The target is a bacterial multi-ubiquitin domain-containing protein: MAKDIITYFVDGEEQTTEEHKLTVAQILENAGFTPATDYILTRQNGHHDFTDYNQEVPLRNGEKFTTRFIGVTPTSWVK

The starting binder is an antibody Fv: VH: QVQLQQPGAELVKPGASVKLSCKASGYITRGSVIHWVKQRPGHGLEWIGEINLFFGITNYNEKIQKKATLTADKSSSTAFMQLSSLTSEDSAVYYCARDLSTYYLDVWGAGTTVTVSS VL: DILLTQSPAILSVSPGERVSFSCRASQSVSIFLHWYQQRTNGSPRLLIKYTDELASGIPSRFSGSGSGTDFTLSINSVESEDIANYYCQQSYDLLWTFGSGTKLEIK

Modelled complex:
């Protein structure tokens, strides 16, 4: 059975899925942000920060997300 | 167990303004959104808009005449809706309802009945 | 905006009967169609989210089905406490809209 392909964006980068909902962790990790717990996912519509990584997030076609790093960055690679 | 507390009634004169409150019991999160919904007798439910309680970011129904201004006080977990330039068409029950960024309304307040009367 | 048309306006059934409520959208809302119950003098209560998922605390006699533009709420054995108005609501568009409602009456 063919399902609609849903396109969404994380930090401007196109993502696709056949699922109508993904967890916060799945959205982050599918976009390459690992471990997910080092990041905050924000949905741009209404500026909704997600704090529960197991929460299912609805995906409307064209949904836009941004990320913010909250982990520990090794300083040896900065400049 | 989350509840949204709204005052029961407001009686106001035409042309005046009223500020309605919606106090969320319990902890708010960064994804806690309060929506406002109007219900007139003999009319259905009409979405007015939403506000993120933590960040204060709003979205309004662009297809209706703007009557409402939404604000929030995150320290008291309270959303506010100010209705301005009231007419008899603004007499209605106004509900607040919670959206945990899931795009559905899981908890509703009991509603505030606004009566605009000379 | 996305118009939600509910039919019929009034359903009148006997206790124990199966009843179905129709909601049709003017354009696809994907799965983002939700159902609310509002008893007389009460506030709305979430029954069904995302087309077919029961909300917390809702009896299993309630179910939802459909997709895209054609959605159904069903009660498989109506009880007297189910006397209420029932509303569908879409959240697919930025502008959220509600259906006009269907009133359930029990004979």
């Amino acid at each position: 059975m063919a399902k609609d392909i849903i396109t969404y964006f994380v930090d401007g980068e196109e993502q696709t899925t056949e699922e109508h909902k993904l967890t916060v962790a799945q959205i982050l990790e599918n976009a390459g942000f690992t471990p997910a717990t080092d990041y905050i996912l924000t949905r741009q519509n209404g500026h909704h920060d997600f704090t529960d990584y197991n929460q299912e997030v609805p995906l409307r076609n064209g949904e836009k997300f941004t990320t913010r790093f909250i982990g520990v960055t090794p300083t040896s690679w900065v400049k | 167990q989350v509840q949204l507390q709204q005052p029961g009634a407001e009686l106001v004169k035409p042309g005046a303004s009223v500020k309605l409150s919606c106090k969320a019991s319990g902890y708010i999160t960064r994804g806690s959104v309060i929506h406002w919904v109007k219900q007139r007798p003999g009319h259905g439910l009409e979405w007015i808009g939403e506000i993120n309680l933590f960040f204060g970011i709003t979205n309004y129904n662009e297809k209706i005449q703007k009557k409402a201004t939404l604000t929030a006080d995150k320290s008291s977990s309270t959303a506010f809706m100010q209705l301005s330039s009231l007419t008899s068409e603004d007499s209605a029950v106004y509900y607040c309802a919670r959206d945990l960024s899931t795009y559905y309304l899981d908890v509703w307040g009991a509603g505030t009945t606004v009566t605009v009367s000379s | 905006d996305i118009l939600l048309t509910q039919s019929p306006a009034i359903l009148s059934v006997s206790p124990g009967e199966r009843v179905s409520f129709s909601c049709r959208a003017s354009q696809s809302v994907s799965i983002f169609l939700h159902w609310y119950q509002q008893r007389t003098n009460g506030s709305p209560r979430l029954l069904i989210k995302y087309t077919d998922e029961l909300a917390s605390g809702i009896p299993s006699r309630f179910s939802g089905s459909g997709s895209g533009t054609d959605f159904t709420l069903s009660i498989n054995s109506v009880e007297s406490e189910d006397i209420a108005n029932y509303y569908c609501q879409q959240s697919y568009d930025l502008l959220w809209t509600f259906g006009s409602g269907t009133k359930l009456e029990i004979k």

The site spans target strand residues Lys21, Arg43, His47, His48, Asp49, Pro58 and Arg68, and loop residues His20, Asn45, Gly46, Phe50, Gln55, Leu59, Arg60 and Glu63. Binder residues are marked VH or VL and numbered sequentially along each chain; unmarked residues are the target's. Every structure and outcome here comes from computation, with nothing measured in an assay.

Problem: Say we engineer in VH Asn59 to Leu, VH Ser101 to Lys, VL Ile31 to Leu and VL Asp93 to Thr. Gain, loss or no real change in predicted binding?

Solution: A large predicted loss, with no reliable pose. VH Ser101, in CDR-H3, lies against His48 and Phe50 while its backbone hydrogen-bonds to Arg43, so a long, positive lysine may be crowded and repelled. Leucine also cannot replace the hydrogen bond from VH Asn59 to Asn45. No single cause is isolated, and the start remains the current lead.

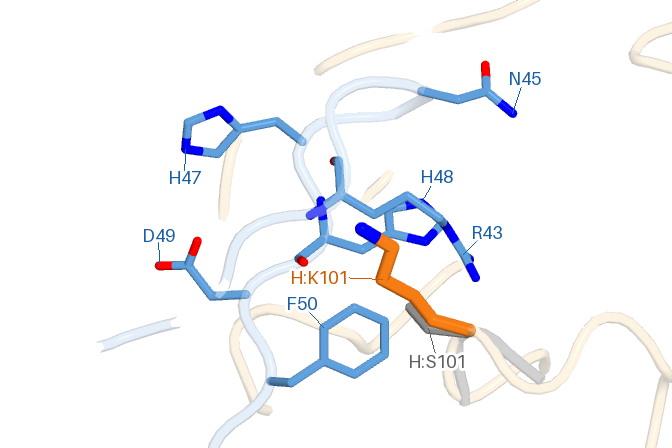
VH Ser101 to Lys, overlaid on the earlier pose near Arg43, His48 and Phe50, with the old side chain gray, the new orange and the target blue. Dashes in these pictures mark polar contacts in a single prediction; the text counts only contacts that most of the models share.

Problem: Any predicted binding penalty from VH Ile57 to Val?

Solution: None; it's a predicted bonus, and this candidate becomes the current lead. Both side chains rest against Gly46 and His47 from CDR-H2, so the contacts do not explain why the smaller one does better.

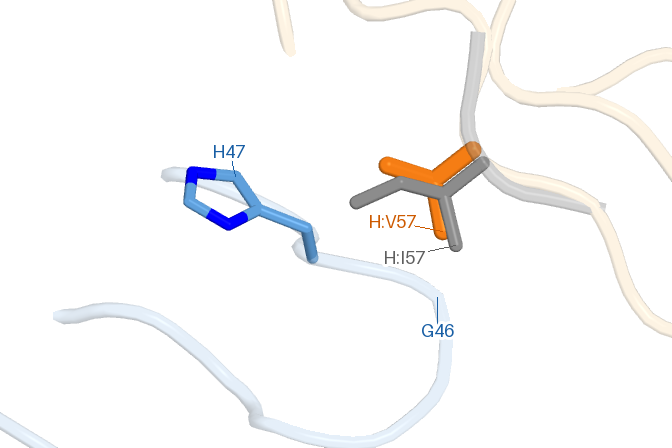
VH Ile57 to Val beside Gly46 and His47.

Problem: Is the VH Ser101 to Tyr candidate predicted to bind more strongly or weakly than the current lead?

Solution: Far more weakly in the model, which cannot place it confidently. The small serine hydrogen-bonds to His48 and fits against Phe50, where a bulky ring probably lacks room.

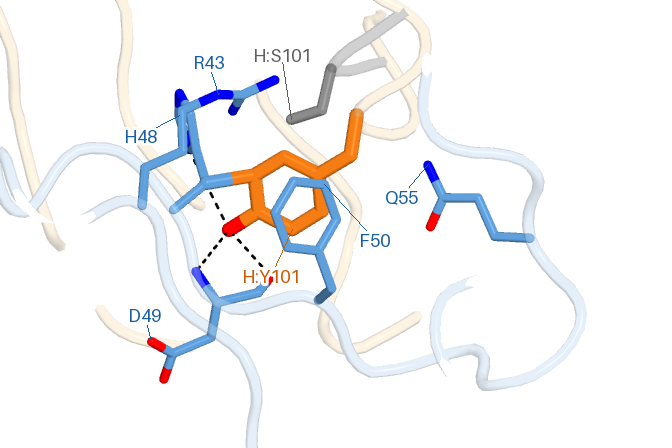
VH Ser101 to Tyr among Arg43, His48 and Phe50.

Problem: Do VH Arg30 to Lys, VH Gly31 to His, VL Tyr50 to Phe and VL Glu53 to Asp make a better or worse predicted binder?

Solution: A much worse predicted binder, with an uncertain pose. In the current lead, salt bridges join VH Arg30 to Asp49 and VL Glu53 to Lys21, while VL Tyr50 contacts Lys21 and Pro58. Shorter side chains may keep the charge yet miss their partners, or histidine may crowd Asp49; the effects cannot be separated.

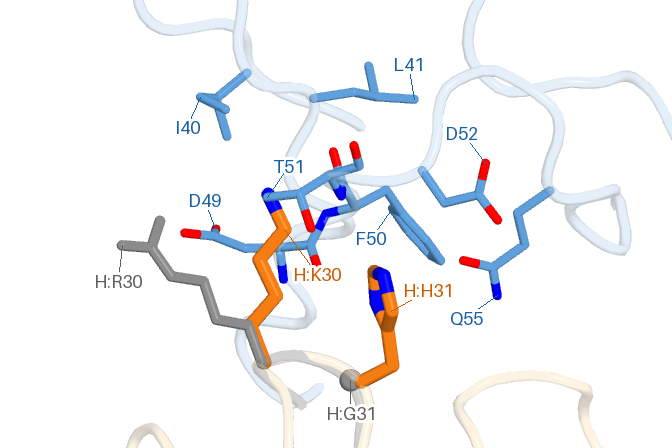
VH Arg30 to Lys and VH Gly31 to His, overlaid on the earlier pose near Asp49 and Phe50.

Problem: Does combining VH Val57 to Tyr, VH Asp99 to Glu, VH Tyr103 to Phe and VL Tyr92 to Asp weaken or strengthen predicted binding?

Solution: It strengthens predicted binding, and all four carry forward. VH Tyr57 keeps the contacts with Gly46 and His47, and VH Glu99 has no consistent partner. VH Phe103, in CDR-H3, still lies against Arg43, Pro58 and Arg60 but lacks tyrosine's hydrogen bonds. VL Asp92 only grazes Arg60, where the ring had rested, and VH Asn59 loses its bond to Asn45. These contact changes leave the gain unexplained.

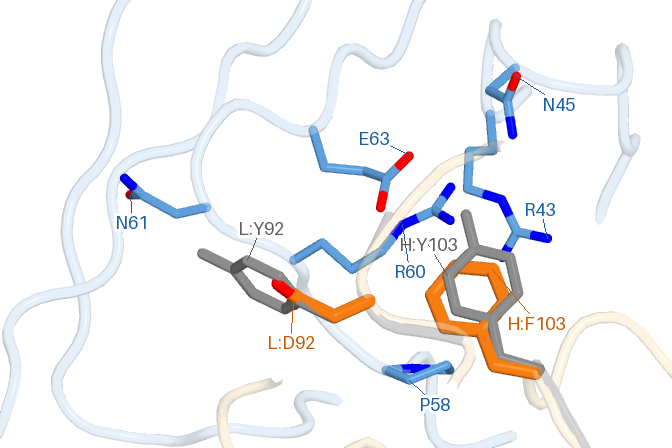
VH Tyr103 to Phe and VL Tyr92 to Asp around Arg43, Pro58, Arg60 and Glu63.

Problem: Claim: VH Phe103 to Asp improves on the current lead's predicted binding. Agree or disagree?

Solution: Disagree; it is predicted to bind far worse. Aspartate forms salt bridges with Arg43 and Arg60, but the ring's packing against both disappears, as does the backbone bond from VH Ser101 to Arg43. Arginine's flat end suits aromatic rings, which seems to matter more here than opposite charge.

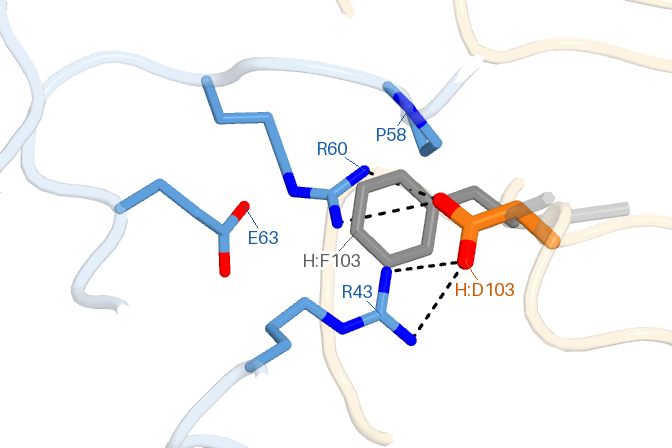
VH Phe103 to Asp beside Arg43, Pro58 and Arg60.

Problem: Say we introduce VH Tyr57 to Pro, VL Ser30 to Thr, VL Phe32 to Tyr and VL Glu53 to Val. Predicted gain, loss or no real change?

Solution: A large predicted loss, without a dependable pose. Valine cannot keep the salt bridge to Lys21, proline may distort CDR-H2, and a hydroxyl may disturb the fit of VL Phe32 against Pro58, Leu59 and Arg60. Any could contribute.

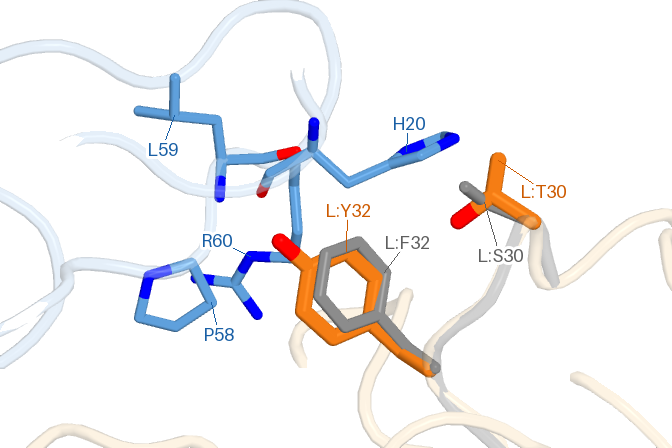
VL Phe32 to Tyr and VL Ser30 to Thr, overlaid on the earlier pose near His20, Pro58, Leu59 and Arg60.

Problem: Any predicted binding penalty from VH Tyr57 to Ile?

Solution: None predicted, and no bonus either, so tyrosine stays. Both residues lean on Gly46 and His47, suggesting that this contact does not require a ring.

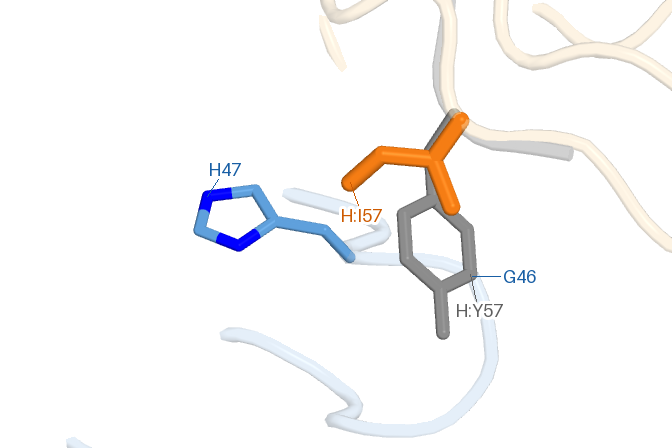
VH Tyr57 to Ile beside Gly46 and His47.

Problem: With VH Gly31 to Ala, VH Glu99 to Leu, VH Thr102 to Arg and VL Ile31 to Met, is the candidate a stronger or weaker predicted binder than the current lead?

Solution: Much weaker by prediction, and its placement is unresolved. VH Gly31 skims His48 and Asp49, VH Thr102 skims Pro58, and VL Ile31 rests on His20. Removing an acid and adding arginine makes CDR-H3 more positive, which may suit Arg43 and Arg60 poorly, though that is not tested alone.

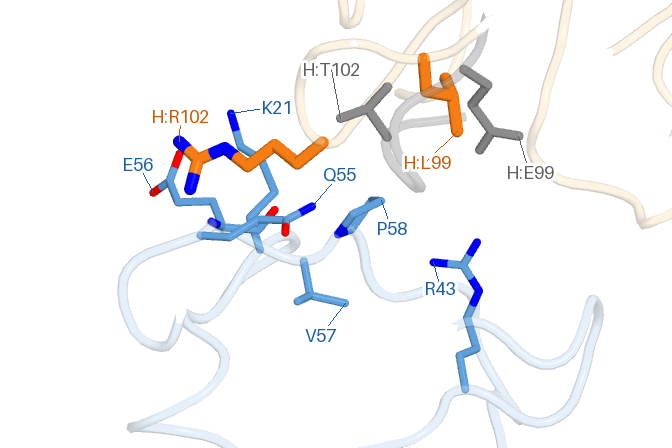
VH Thr102 to Arg and VH Glu99 to Leu, overlaid on the earlier pose near Lys21, Arg43 and Pro58.

Problem: Could you assess whether VH Phe103 to Trp makes a better or worse predicted binder?

Solution: A far worse one in the model, with no trustworthy pose. Phenylalanine fits against Arg43, Pro58 and Arg60, and the larger double ring probably does not. Being aromatic is apparently not enough.

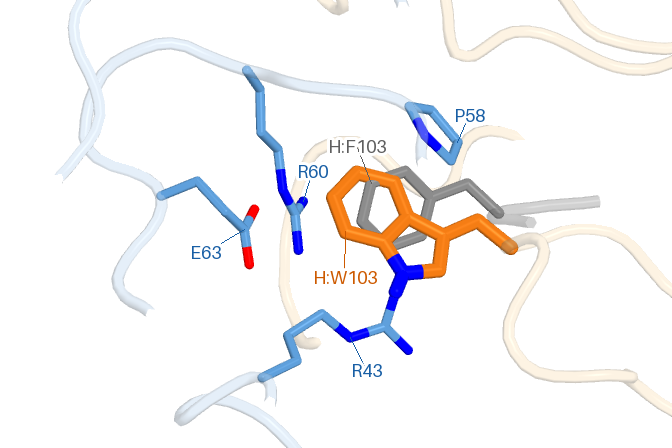
VH Phe103 to Trp beside Arg43, Pro58 and Arg60.

Problem: Does VH Ser101 to Gly weaken or strengthen predicted binding?

Solution: It strengthens predicted binding and joins the current lead. Glycine gives up serine's contacts with His48 and Phe50 but keeps the backbone hydrogen bond to Arg43. Elsewhere, VH Asn52 gains a bond to the Gly46 backbone, while VL Ser91 loses its bond to Arg60 and VH Arg30 its packing against Asp49. Having no side chain may let the loop settle more comfortably.

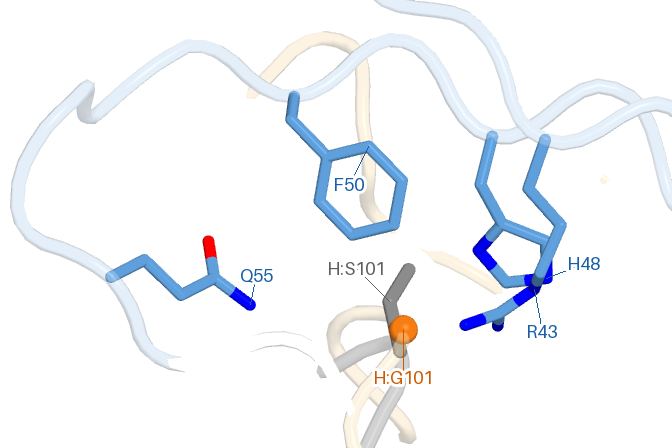
VH Ser101 to Gly among Arg43, His48 and Phe50.

Problem: Claim: VH Arg30 to His, VH Val33 to Ile, VH Phe103 to Arg and VL Tyr50 to Phe together improve predicted binding. Agree or disagree?

Solution: Disagree; predicted binding is far worse, and no clear pose emerges. The new arginine would face Arg43 and Arg60, inviting repulsion, while the mostly neutral histidine is a poor salt-bridge partner for Asp49. Neither explanation is isolated.

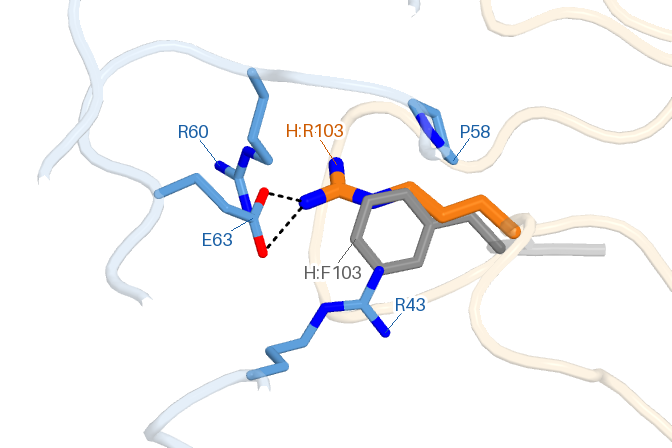
VH Phe103 to Arg beside Arg43, Arg60 and Glu63.

Problem: Say we make VH Gly101 to Gln, VL Ile31 to Met, VL Asp93 to Arg and VL Leu94 to Tyr. Predicted gain, loss or no real change?

Solution: A large predicted loss, with the pose in doubt. Glutamine adds bulk where tyrosine alone fares badly, making it a plausible contributor. VL Asp93 and VL Leu94 only brush Arg60, but an arginine there could also be repelled.

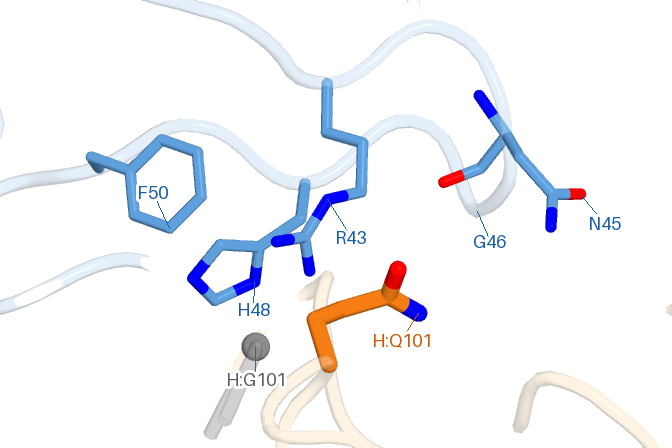
VH Gly101 to Gln among Arg43, His48 and Phe50.

Problem: Any predicted binding penalty from VH Val33 to Leu, VH Phe54 to Asp, VH Phe103 to Tyr and VL Ile31 to Phe?

Solution: None; it's a predicted bonus, and this becomes the current lead. VH Leu33 reaches Gly46 as well as His48, and VL Phe31 extends from His20 to Lys21 and Pro58. VH Tyr103 leaves Pro58 but hydrogen-bonds to Arg60 and Glu63, while VH Asp54 makes no lasting contact. Broader packing and the restored hydroxyl may together outweigh contacts lost between VH Phe55 and Asp49 and between VL Ser30 and His20.

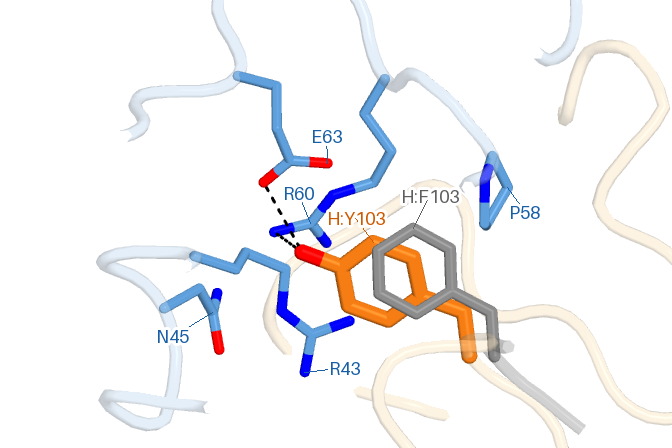
VH Phe103 to Tyr beside Arg43, Arg60 and Glu63.

Problem: Is the VH Gly101 to Val candidate a stronger or weaker predicted binder than the current lead?

Solution: Far weaker, as modelled. Valine adds packing against Arg43, His48 and Phe50, but the backbone bond to Arg43 disappears, along with that from VH Leu100 to His48. Its branched side chain probably props the loop away from the target.

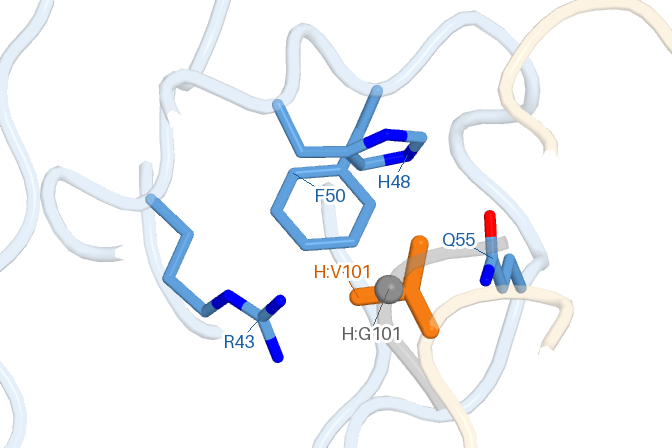
VH Gly101 to Val among Arg43, His48 and Phe50.

Problem: Could you judge whether VH Tyr103 to Glu makes a better or worse predicted binder?

Solution: A much worse predicted binder. Glutamate forms salt bridges with Arg43 and Arg60 and touches Pro58, but forfeits the ring's packing and the hydrogen bond to Glu63. VH Leu33, VL Phe31 and VL Phe32 also lose some packing. As with aspartate, charge seems unable to replace shape.

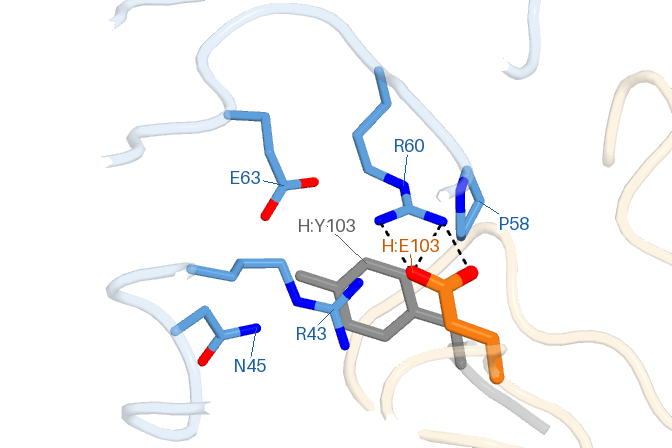
VH Tyr103 to Glu beside Arg43, Pro58 and Arg60.

The best design overall, predicted to bind far better than the start and modelled with a confident interface, is: VH: QVQLQQPGAELVKPGASVKLSCKASGYITRGSLIHWVKQRPGHGLEWIGEINLDFGYTNYNEKIQKKATLTADKSSSTAFMQLSSLTSEDSAVYYCARELGTYYLDVWGAGTTVTVSS VL: DILLTQSPAILSVSPGERVSFSCRASQSVSFFLHWYQQRTNGSPRLLIKYTDELASGIPSRFSGSGSGTDFTLSINSVESEDIANYYCQQSDDLLWTFGSGTKLEIK

It carries VH Leu33, VH Asp54, VH Tyr57, VH Glu99, VH Gly101, VL Phe31 and VL Asp92 as its substitutions.

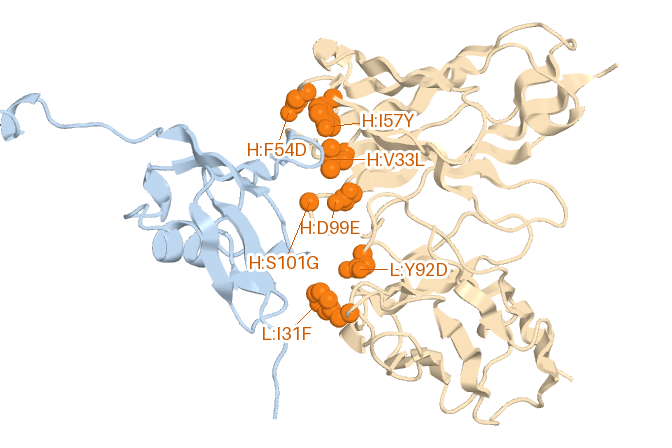
The final complex, with the target pale blue, the binder pale orange and side chains that differ from the start as orange spheres.

The predictions favor a CDR-H3 whose backbone reaches Arg43, His48 and Gln55. At VH position 101, glycine does best, serine is tolerated, and every candidate with something larger fares badly. At VH position 103, they favor tyrosine or phenylalanine against Arg43 and Arg60, and disfavor acids, tryptophan and probably arginine.

Around that core, where the evidence comes mostly from combined substitutions, the favored design has aromatic rings at VL positions 31, 32 and 50 around Pro58, and VH Leu33 against Gly46 and His48. VH position 57 accepts valine, isoleucine or tyrosine. Salt bridges link VH Arg30 to Asp49, VL Glu53 to Lys21 and, in the final model, VH Glu99 to Arg43. The predictions favor keeping those pairs, avoiding added positive charge near the target's arginines, and preserving a well-fitted ring even where an acid could form salt bridges.